# Side-chain recognition between a nanobody and a RusA endonuclease

The target is a RusA family crossover junction endodeoxyribonuclease from Bacillota.

Target sequence: MIKMVLDIPPSVNHCYVNIAGQRKGRKLTEAAKNWKLLAGYEANQAKRKQGWIYPDKDEKIVLLLWAFWPDRRPRDMNNCHKLLPDALENVLFENDKNVLVRDMDFSFDAKRPRLEIVVARKDEVDVNETQY

Starting nanobody sequence: DVQLVESGGGLVQPGGSLRLSCAASGFTSGFYVLGWFRQAPGKEREFIGGIFLLGDVAYYAVSVKGRFTISRDNSKNTLYLQMNSLRPEDTAVYYCAAADGIPLTSSEDFAYWGQGTLVTVSS

Computed backbone of the complex, before any changes:
């Protein structure tokens, strides 16, 4: 397993824009593109420093997430469930189809808002079966 | 101050079971991992497993997966190690440890240590 720390991603409303004429659907905003780029670089650094063994195509990967919000305003983690697996694809695993994202908890840290992330093989962890 | 006190060590026959406890106190901020290590005579400390206190997810070393179980009693601030199908190779001093961040499996990631409890597996 490996660990990494990322900035809080942009909210859902700030990740995608529609393309006029609707020829190819939606595209990522610059904020979301930059966040994914930084997440990929952090993941590659963690892979090299911590000795990540690239999984086989059928191996299940679990992303354990802790959020540290900058304030107590209501927030959700929906962007983490889409943007993070996309950013880690071809860095830590080949395909996000076998990736399970689990929200562990959230807290507040005004000085250092962040995501703390553990990336593990499913057989390395013992999660409760009642998790959604 | 973080304090960790292990108990439950003793002599057990091969194939037997034993339950270790760790009384943990002094945690004043919210994001800790509690873990178990062991050290056999003349060997380095070996990571056994740990539990993330936020989210209650346990994780294990390959050497003990399926035989050992980590659990926690939130009401008593107690970490448990249930050891089943014990072997002579499990003979060691067992340590409870704590980290004030997210550690992996290295002893250098754990800042706080108990005194240890001896487990002897012998006929």
């Amino acid at each position: 397993m490996i660990k990494m720390v990322l900035d809080i991603p942009p909210s859902v409303n700030h990740c995608y824009v529609n393309i006029a004429g609707q020829r190819k659907g939606r595209k990522l905003t610059e904020a979301a593109k930059n966040w994914k780029l930084l997440a990929g670089y952090e993941a590659n650094q963690a892979k090299r420093k911590q000795g990540w063994i690239y999984p086989d195509k059928d191996e299940k990967i679990v992303l354990l997430l802790w959020a540290f919000w900058p304030d107590r305003r209501p927030r959700d983690m929906n962007n983490c469930h889409k943007l993070l697996p996309d950013a880690l694809e071809n860095v830590l695993f080949e395909n996000d189809k076998n990736v399970l994202v689990r929200d562990m908890d959230f807290s507040f840290d005004a000085k250092r808002p962040r995501l703390e992330i553990v990336v593990a093989r499913k057989d390395e962890v013992d999660v409760n079966e009642t998790q959604y | 101050d973080v304090q960790l006190v292990e108990s439950g060590g003793g002599l057990v026959q091969p194939g037997g079971s034993l339950r270790l406890s760790c009384a943990a106190s002094g945690f004043t901020s919210g994001f800790y991992v509690l873990g178990w290590f062991r050290q056999a005579p003349g060997k380095e400390r070996e990571f056994i497993g740990g539990i993330f206190l936020l989210g209650d997810v346990a994780y294990y070393a390959v050497s003990v997966k399926g035989r050992f179980t980590i659990s926690r009693d939130n009401s008593k601030n107690t970490l448990y190690l249930q050891m089943n199908s014990l072997r002579p190779e499990d003979t060691a001093v067992y340590y409870c440890a704590a980290a004030d961040g997210i550690p992996l499996t290295s002893s250098e990631d754990f800042a706080y240590w108990g005194q240890g409890t001896l487990v002897t597996v012998s006929s």

All structures and binding effects described here are computed predictions rather than measurements.

## L54G

According to the prediction, the L54G mutant binds far worse than the starting design. In the binder's CDR2, Leu54 rests against target Trp66 and hydrogen-bonds to it through the backbone. With glycine, no reliable binding mode emerges, perhaps because removing the side chain both sacrifices contact and loosens the loop.

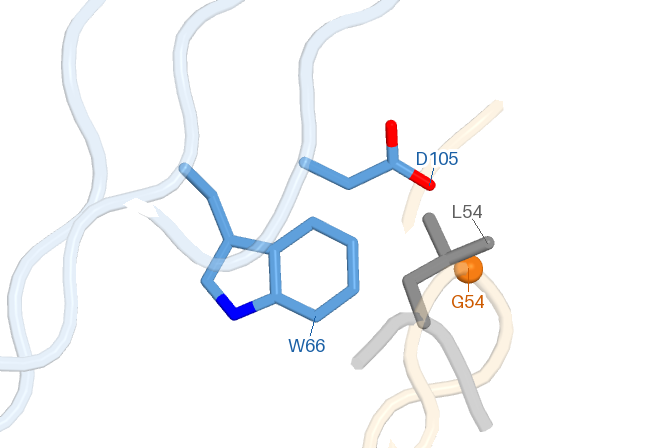
L54G beside target Trp66 and Asp105, with the old side chain in gray, the new residue in orange and target residues in blue. The close-ups each come from a single predicted structure, whose polar contacts are dashed; only those that persist from model to model count as bonds in the text.

## L54F

When introduced into this binder, L54F has no appreciable effect on predicted binding. Phenylalanine gives up the contacts with target Trp66 for Met104 and Asp105, while binder Phe52 trades target Val118 for Met104. Gains and losses appear to cancel, and Leu54 stays.

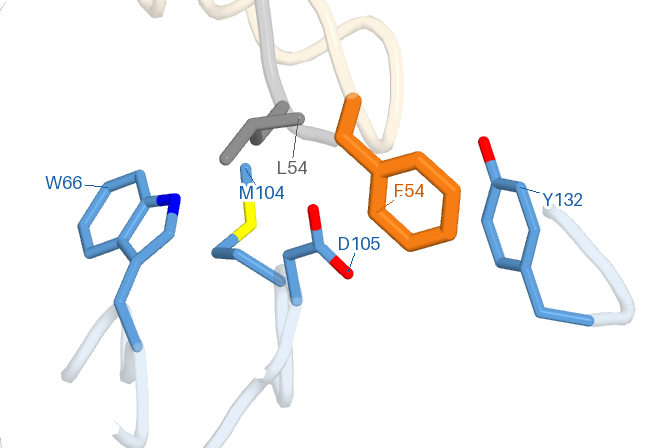
L54F with target Trp66, Met104, Asp105 and Tyr132.

## P103F

Predicted affinity after P103F is sharply reduced. Binder Pro103, in CDR3, only grazes target Lys3, so its contacts hardly explain why the mutant cannot be placed with confidence. Its rigid ring may position its neighbors: Ile102 meets target Lys3, Trp66 and Glu116, and Leu104 meets Met1, Ile2, Lys3 and Gln50. Proline is retained.

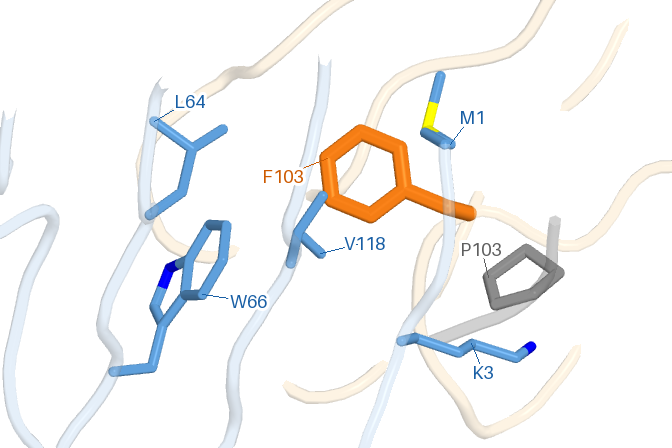
P103F near target Met1, Lys3, Leu64, Trp66 and Val118.

## F52Y+A58V

When F52Y+A58V is modeled, the complex is stabilized, and this CDR2 mutant becomes the running best. Tyr52 keeps an aromatic ring against target Leu64 and Trp66 and touches Met104 instead of Val118. Val58 preserves alanine's main-chain hydrogen bond with target Asp126.

Elsewhere, binder Val57 exchanges target Val127 for Leu64, binder Ile102 gains target Phe68, and binder Leu54 loses its hydrogen bond to Trp66. Fuller coverage of the target's hydrophobic strand residues may explain the gain, but neither change can be credited alone.

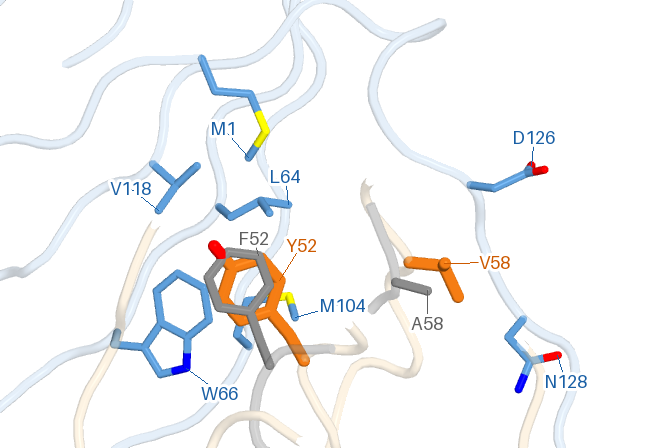
F52Y+A58V with target Leu64, Trp66, Met104, Val118 and Asp126.

## D56S

The D56S mutant is predicted to bind far worse than the running best. Asp56, in CDR2, lies against target Asn128, and their backbones share a hydrogen bond. Serine could in principle keep that bond, yet no dependable complex results, suggesting that the aspartate side chain helps shape the loop. Asp56 stays.

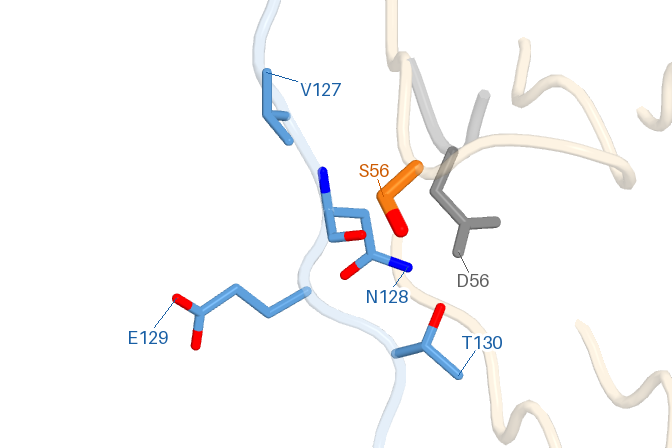
D56S laid onto the earlier design's pose, beside target Val127, Asn128, Glu129 and Thr130.

## Y52L+L54R+I102Q

Introducing Y52L+L54R+I102Q severely impairs predicted binding. In CDR2, the mutant removes the ring that meets target Leu64, Trp66 and Met104, and replaces the leucine now beside Asp105 with arginine. In CDR3, a polar amide replaces the isoleucine touching target Trp66 and Phe68. The binder's placement becomes uncertain, plausibly through lost hydrophobic fit, although the three effects cannot be separated. None of the changes is kept.

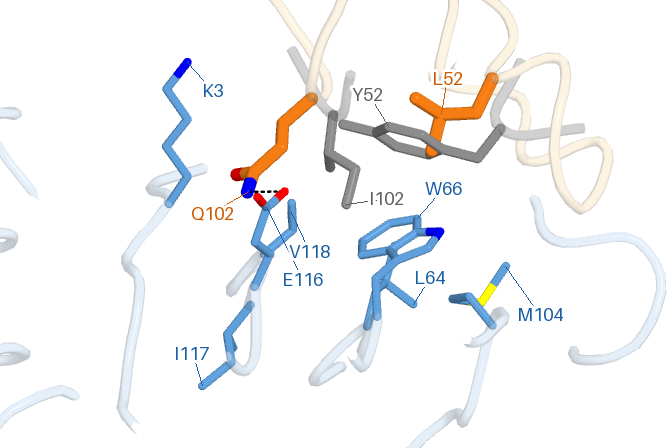
I102Q and Y52L among target Lys3, Leu64, Trp66, Met104 and Glu116.

## Y52D+I102N

Computed affinity after Y52D+I102N falls steeply, and the pair is discarded. Binder Tyr52 and Ile102 both cover target Trp66, and their shorter, polar replacements yield no credible binding mode. Burying a carboxylate and an amide against nonpolar groups costs hydration with little return, which probably contributes to the loss.

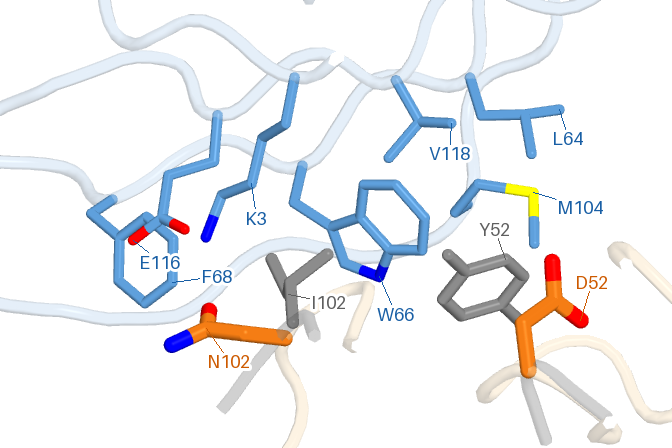
Y52D+I102N superimposed on the earlier design's pose, with target Leu64, Trp66, Phe68 and Met104.

## L54S

When L54S is modeled, the complex is greatly stabilized, and serine joins the running best. Like leucine, Ser54 contacts target Asp105, but it also hydrogen-bonds to the backbone of target Met104. A small hydroxyl side chain can approach a main chain closely and satisfy a polar group there, which leucine cannot do. That bond is a plausible contributor to the gain.

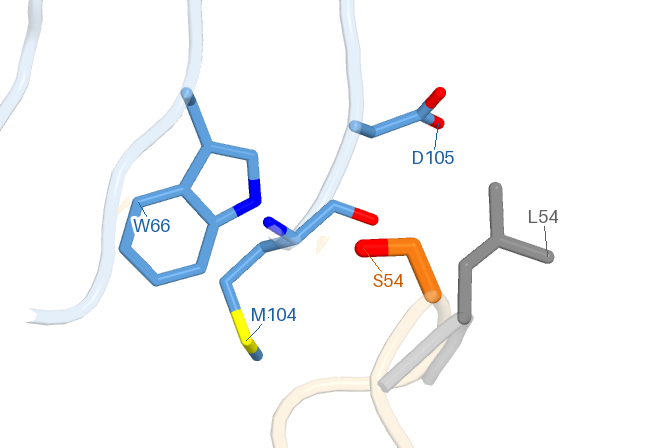
L54S with target Trp66, Met104 and Asp105.

## F31L+G55R+D109E

According to the prediction, F31L+G55R+D109E binds better than the running best, and all three changes are carried forward. In CDR2, Gly55 has a backbone hydrogen bond to target Arg102, whereas Arg55 bonds to the backbone of target Asp103 and leans on Met104. In CDR3, the longer Glu109 forms a salt bridge with target Lys3, where aspartate has no lasting partner. Position 31, in CDR1, makes no steady target contact with either side chain. This mutant alone cannot show which change matters.

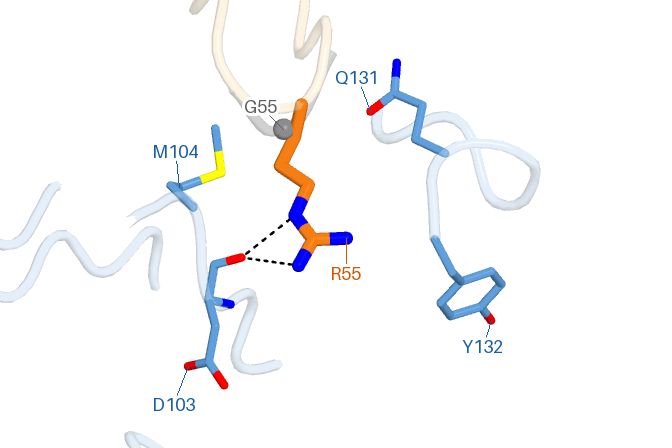
G55R with target Asp103, Met104, Gln131 and Tyr132.

## Y32M+Y59L

Introduced together, Y32M+Y59L strongly impair predicted binding and are dropped. Tyr32, in CDR1, sits against target Trp66 and Phe68, whereas methionine merely brushes Trp66. In CDR2, Leu59 keeps tyrosine's contact with target Met1 and adds Leu64 and Val125.

Binder Tyr60 also gains a main-chain hydrogen bond with target Glu124, and binder Lys65 reaches target Asp123, while binder Val57 loses target Val125. The new contacts evidently do not compensate for removing two aromatic rings, though either removal could be responsible.

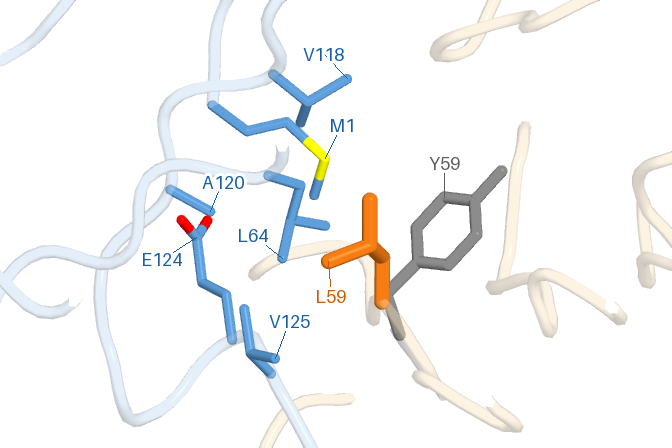
Y59L with target Met1, Leu64, Glu124 and Val125.

## R55G+E109D

Predicted affinity after R55G+E109D is essentially unchanged, so the running best keeps Arg55 and Glu109. The reversal removes the salt bridge to target Lys3 and arginine's contacts with target Asp103 and Met104, while restoring glycine's bond to target Arg102. The lost interactions therefore seem to add little on balance. This points tentatively to F31L as a source of the preceding gain, which its contacts do not explain.

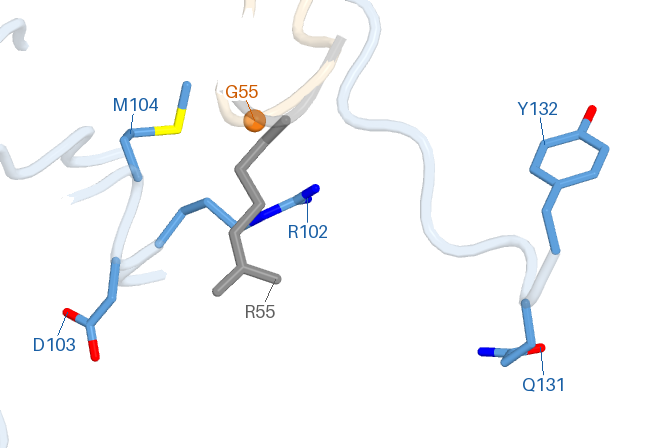
R55G beside target Arg102, Asp103 and Met104.

## S54V

When S54V is modeled, the complex is about as stable as before, and serine stays. Valine cannot make serine's hydrogen bond to target Met104 and only skims that residue and Asp105. The bond thus appears dispensable, and serine's advantage over leucine may owe more to its smaller size.

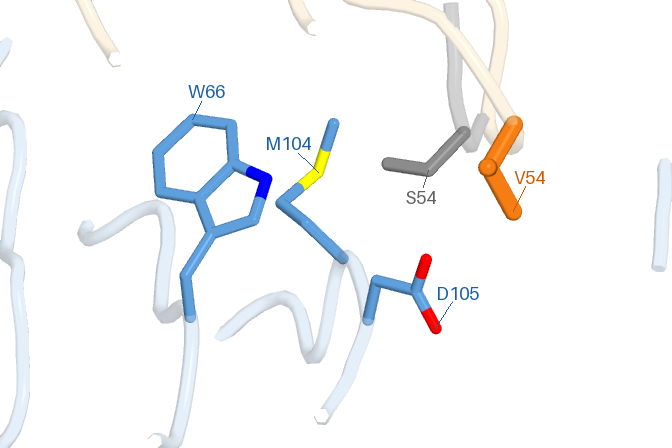
S54V with target Trp66, Met104 and Asp105.

## V57E

The V57E mutant is predicted to bind far worse than the running best and is set aside. Val57, in CDR2, nestles among target Leu64, Met104, Val125 and Val127. Glutamate would bring a charge into this nonpolar cluster, a likely reason that no well-defined complex is obtained.

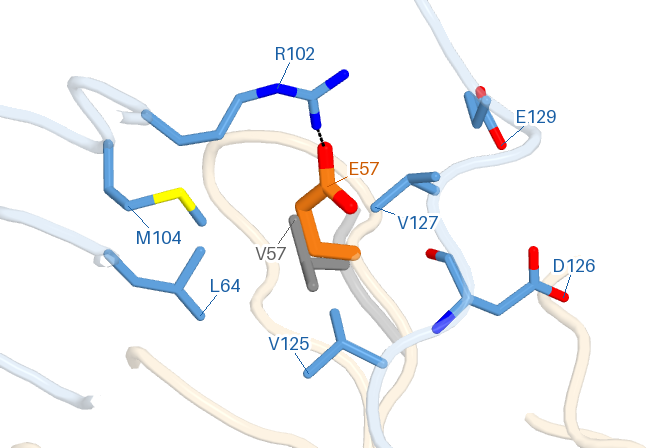
V57E among target Leu64, Met104, Val125 and Val127.

## Y59M

When introduced into this binder, Y59M impairs predicted binding. Both tyrosine and methionine touch target Met1, so the contacts do not account for the difference. A rigid ring may offer a better surface than a flexible chain, and Tyr59 is retained.

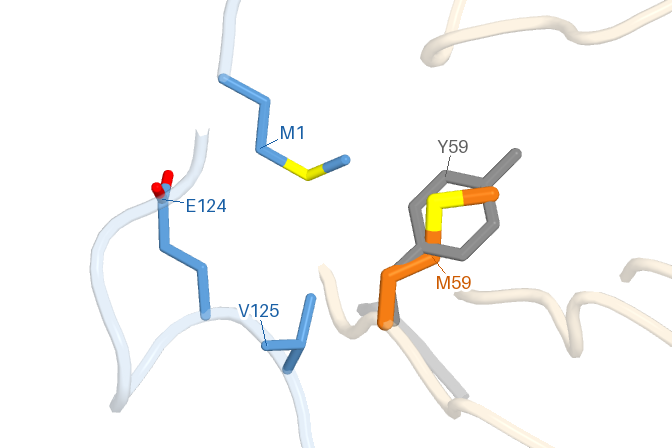
Y59M with target Met1, Glu124 and Val125.

## V57I

Expected affinity after V57I is about the same, and valine remains. Isoleucine meets the same target residues: Leu64, Met104, Val125 and Val127. The cluster seems to accommodate one more carbon on a branched aliphatic side chain without rewarding it.

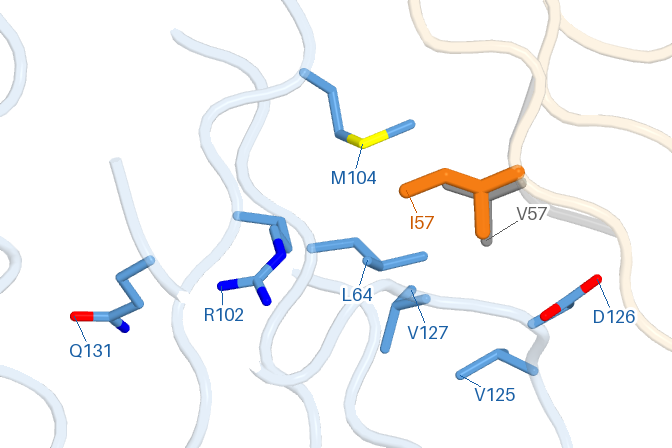
V57I among target Leu64, Met104, Val125 and Val127.

## V58N

Modeling V58N leaves the stability of the complex largely unaffected. Both residues pair their backbone with that of target Asp126, an interaction that needs no particular side chain, which probably explains the tolerance. Val58 stays.

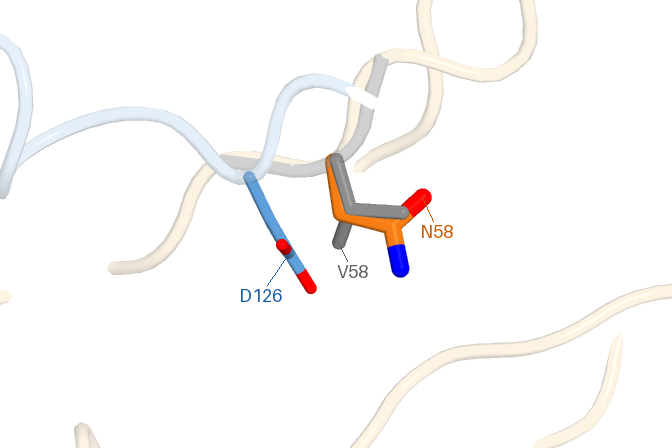
V58N beside target Asp126.

## V57F+Y59L

According to the prediction, V57F+Y59L binds far worse than the running best, and neither change is kept. The mutant has no trustworthy docked arrangement. Phenylalanine may overfill valine's site among target Leu64, Met104, Val125 and Val127, while leucine removes the ring beside target Met1. Because every other mutant lacking Tyr59 also fares worse, crowding at position 57 cannot be singled out.

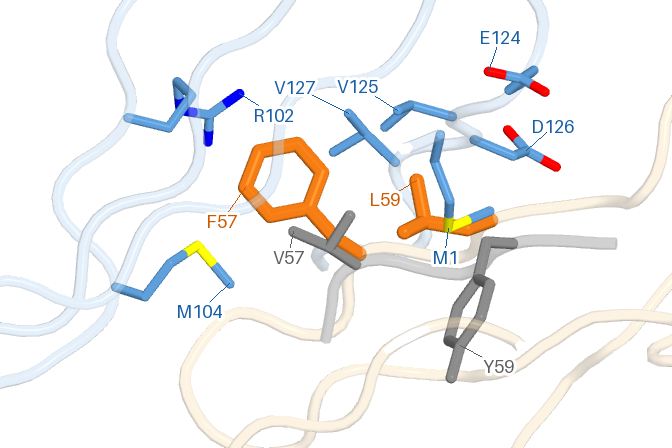
V57F+Y59L with target Met1, Met104, Val125 and Val127.

## R55F+I102Y+L104M

Introducing R55F+I102Y+L104M greatly weakens predicted binding, and the changes are rejected. The binder's orientation is left unresolved. In CDR3, tyrosine may be too bulky for isoleucine's place against target Trp66, Phe68 and Glu116, and methionine may fit less well than leucine against Met1, Ile2, Lys3 and Val118. Phenylalanine at binder position 55 cannot reproduce arginine's hydrogen bond to target Asp103. The individual contributions remain unknown.

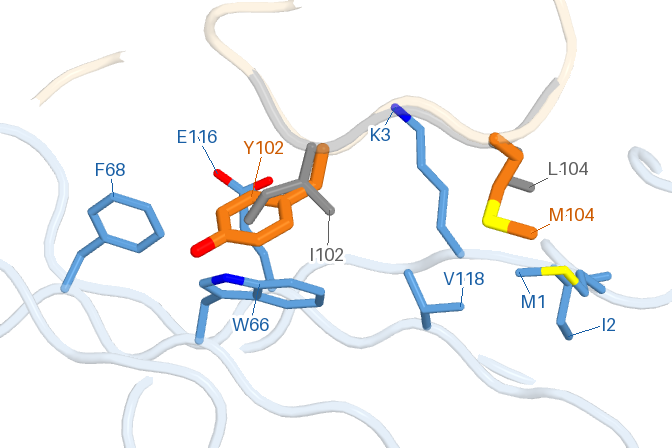
I102Y and L104M laid onto the earlier design's pose, with target Met1, Lys3, Trp66, Phe68 and Val118.

## The resulting design

The overall best design carries F31L+F52Y+L54S+G55R+A58V+D109E. It is predicted to bind far better than the start, with a confidently modeled interface.

Final nanobody sequence: DVQLVESGGGLVQPGGSLRLSCAASGFTSGLYVLGWFRQAPGKEREFIGGIYLSRDVVYYAVSVKGRFTISRDNSKNTLYLQMNSLRPEDTAVYYCAAADGIPLTSSEEFAYWGQGTLVTVSS

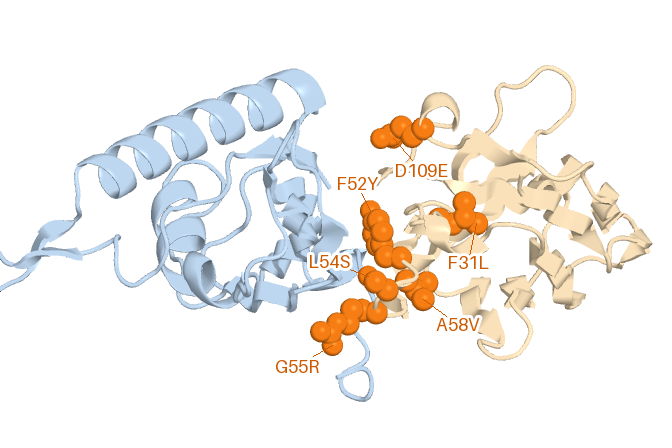
The whole final complex, with the target in pale blue, the binder in pale orange and side chains that differ from the start as orange spheres.

## What the target asks of a binder

The predictions favor close hydrophobic coverage of target Leu64, Trp66, Phe68 and Met104, extending to Met1, Val118, Val125 and Val127. The binder supplies this with aromatic rings at 32, 52 and 59, valine or isoleucine at 57, and branched aliphatic residues at 102 and 104. The preferences at 32, 52, 102 and 104 are less certain because they rest on combined changes.

Around this core, the predictions favor a compact residue such as serine or valine at binder position 54, together with Asp56 and Pro103. Position 58 binds through its backbone and accepts valine or asparagine, while the polar contacts of Arg55 and Glu109 appear optional.

The changes to avoid are glycine at 54, a negative charge at 57 and loss of the ring at 59, along with combinations that put short polar groups at 52 and 102 or bulky rings at 57 or 102.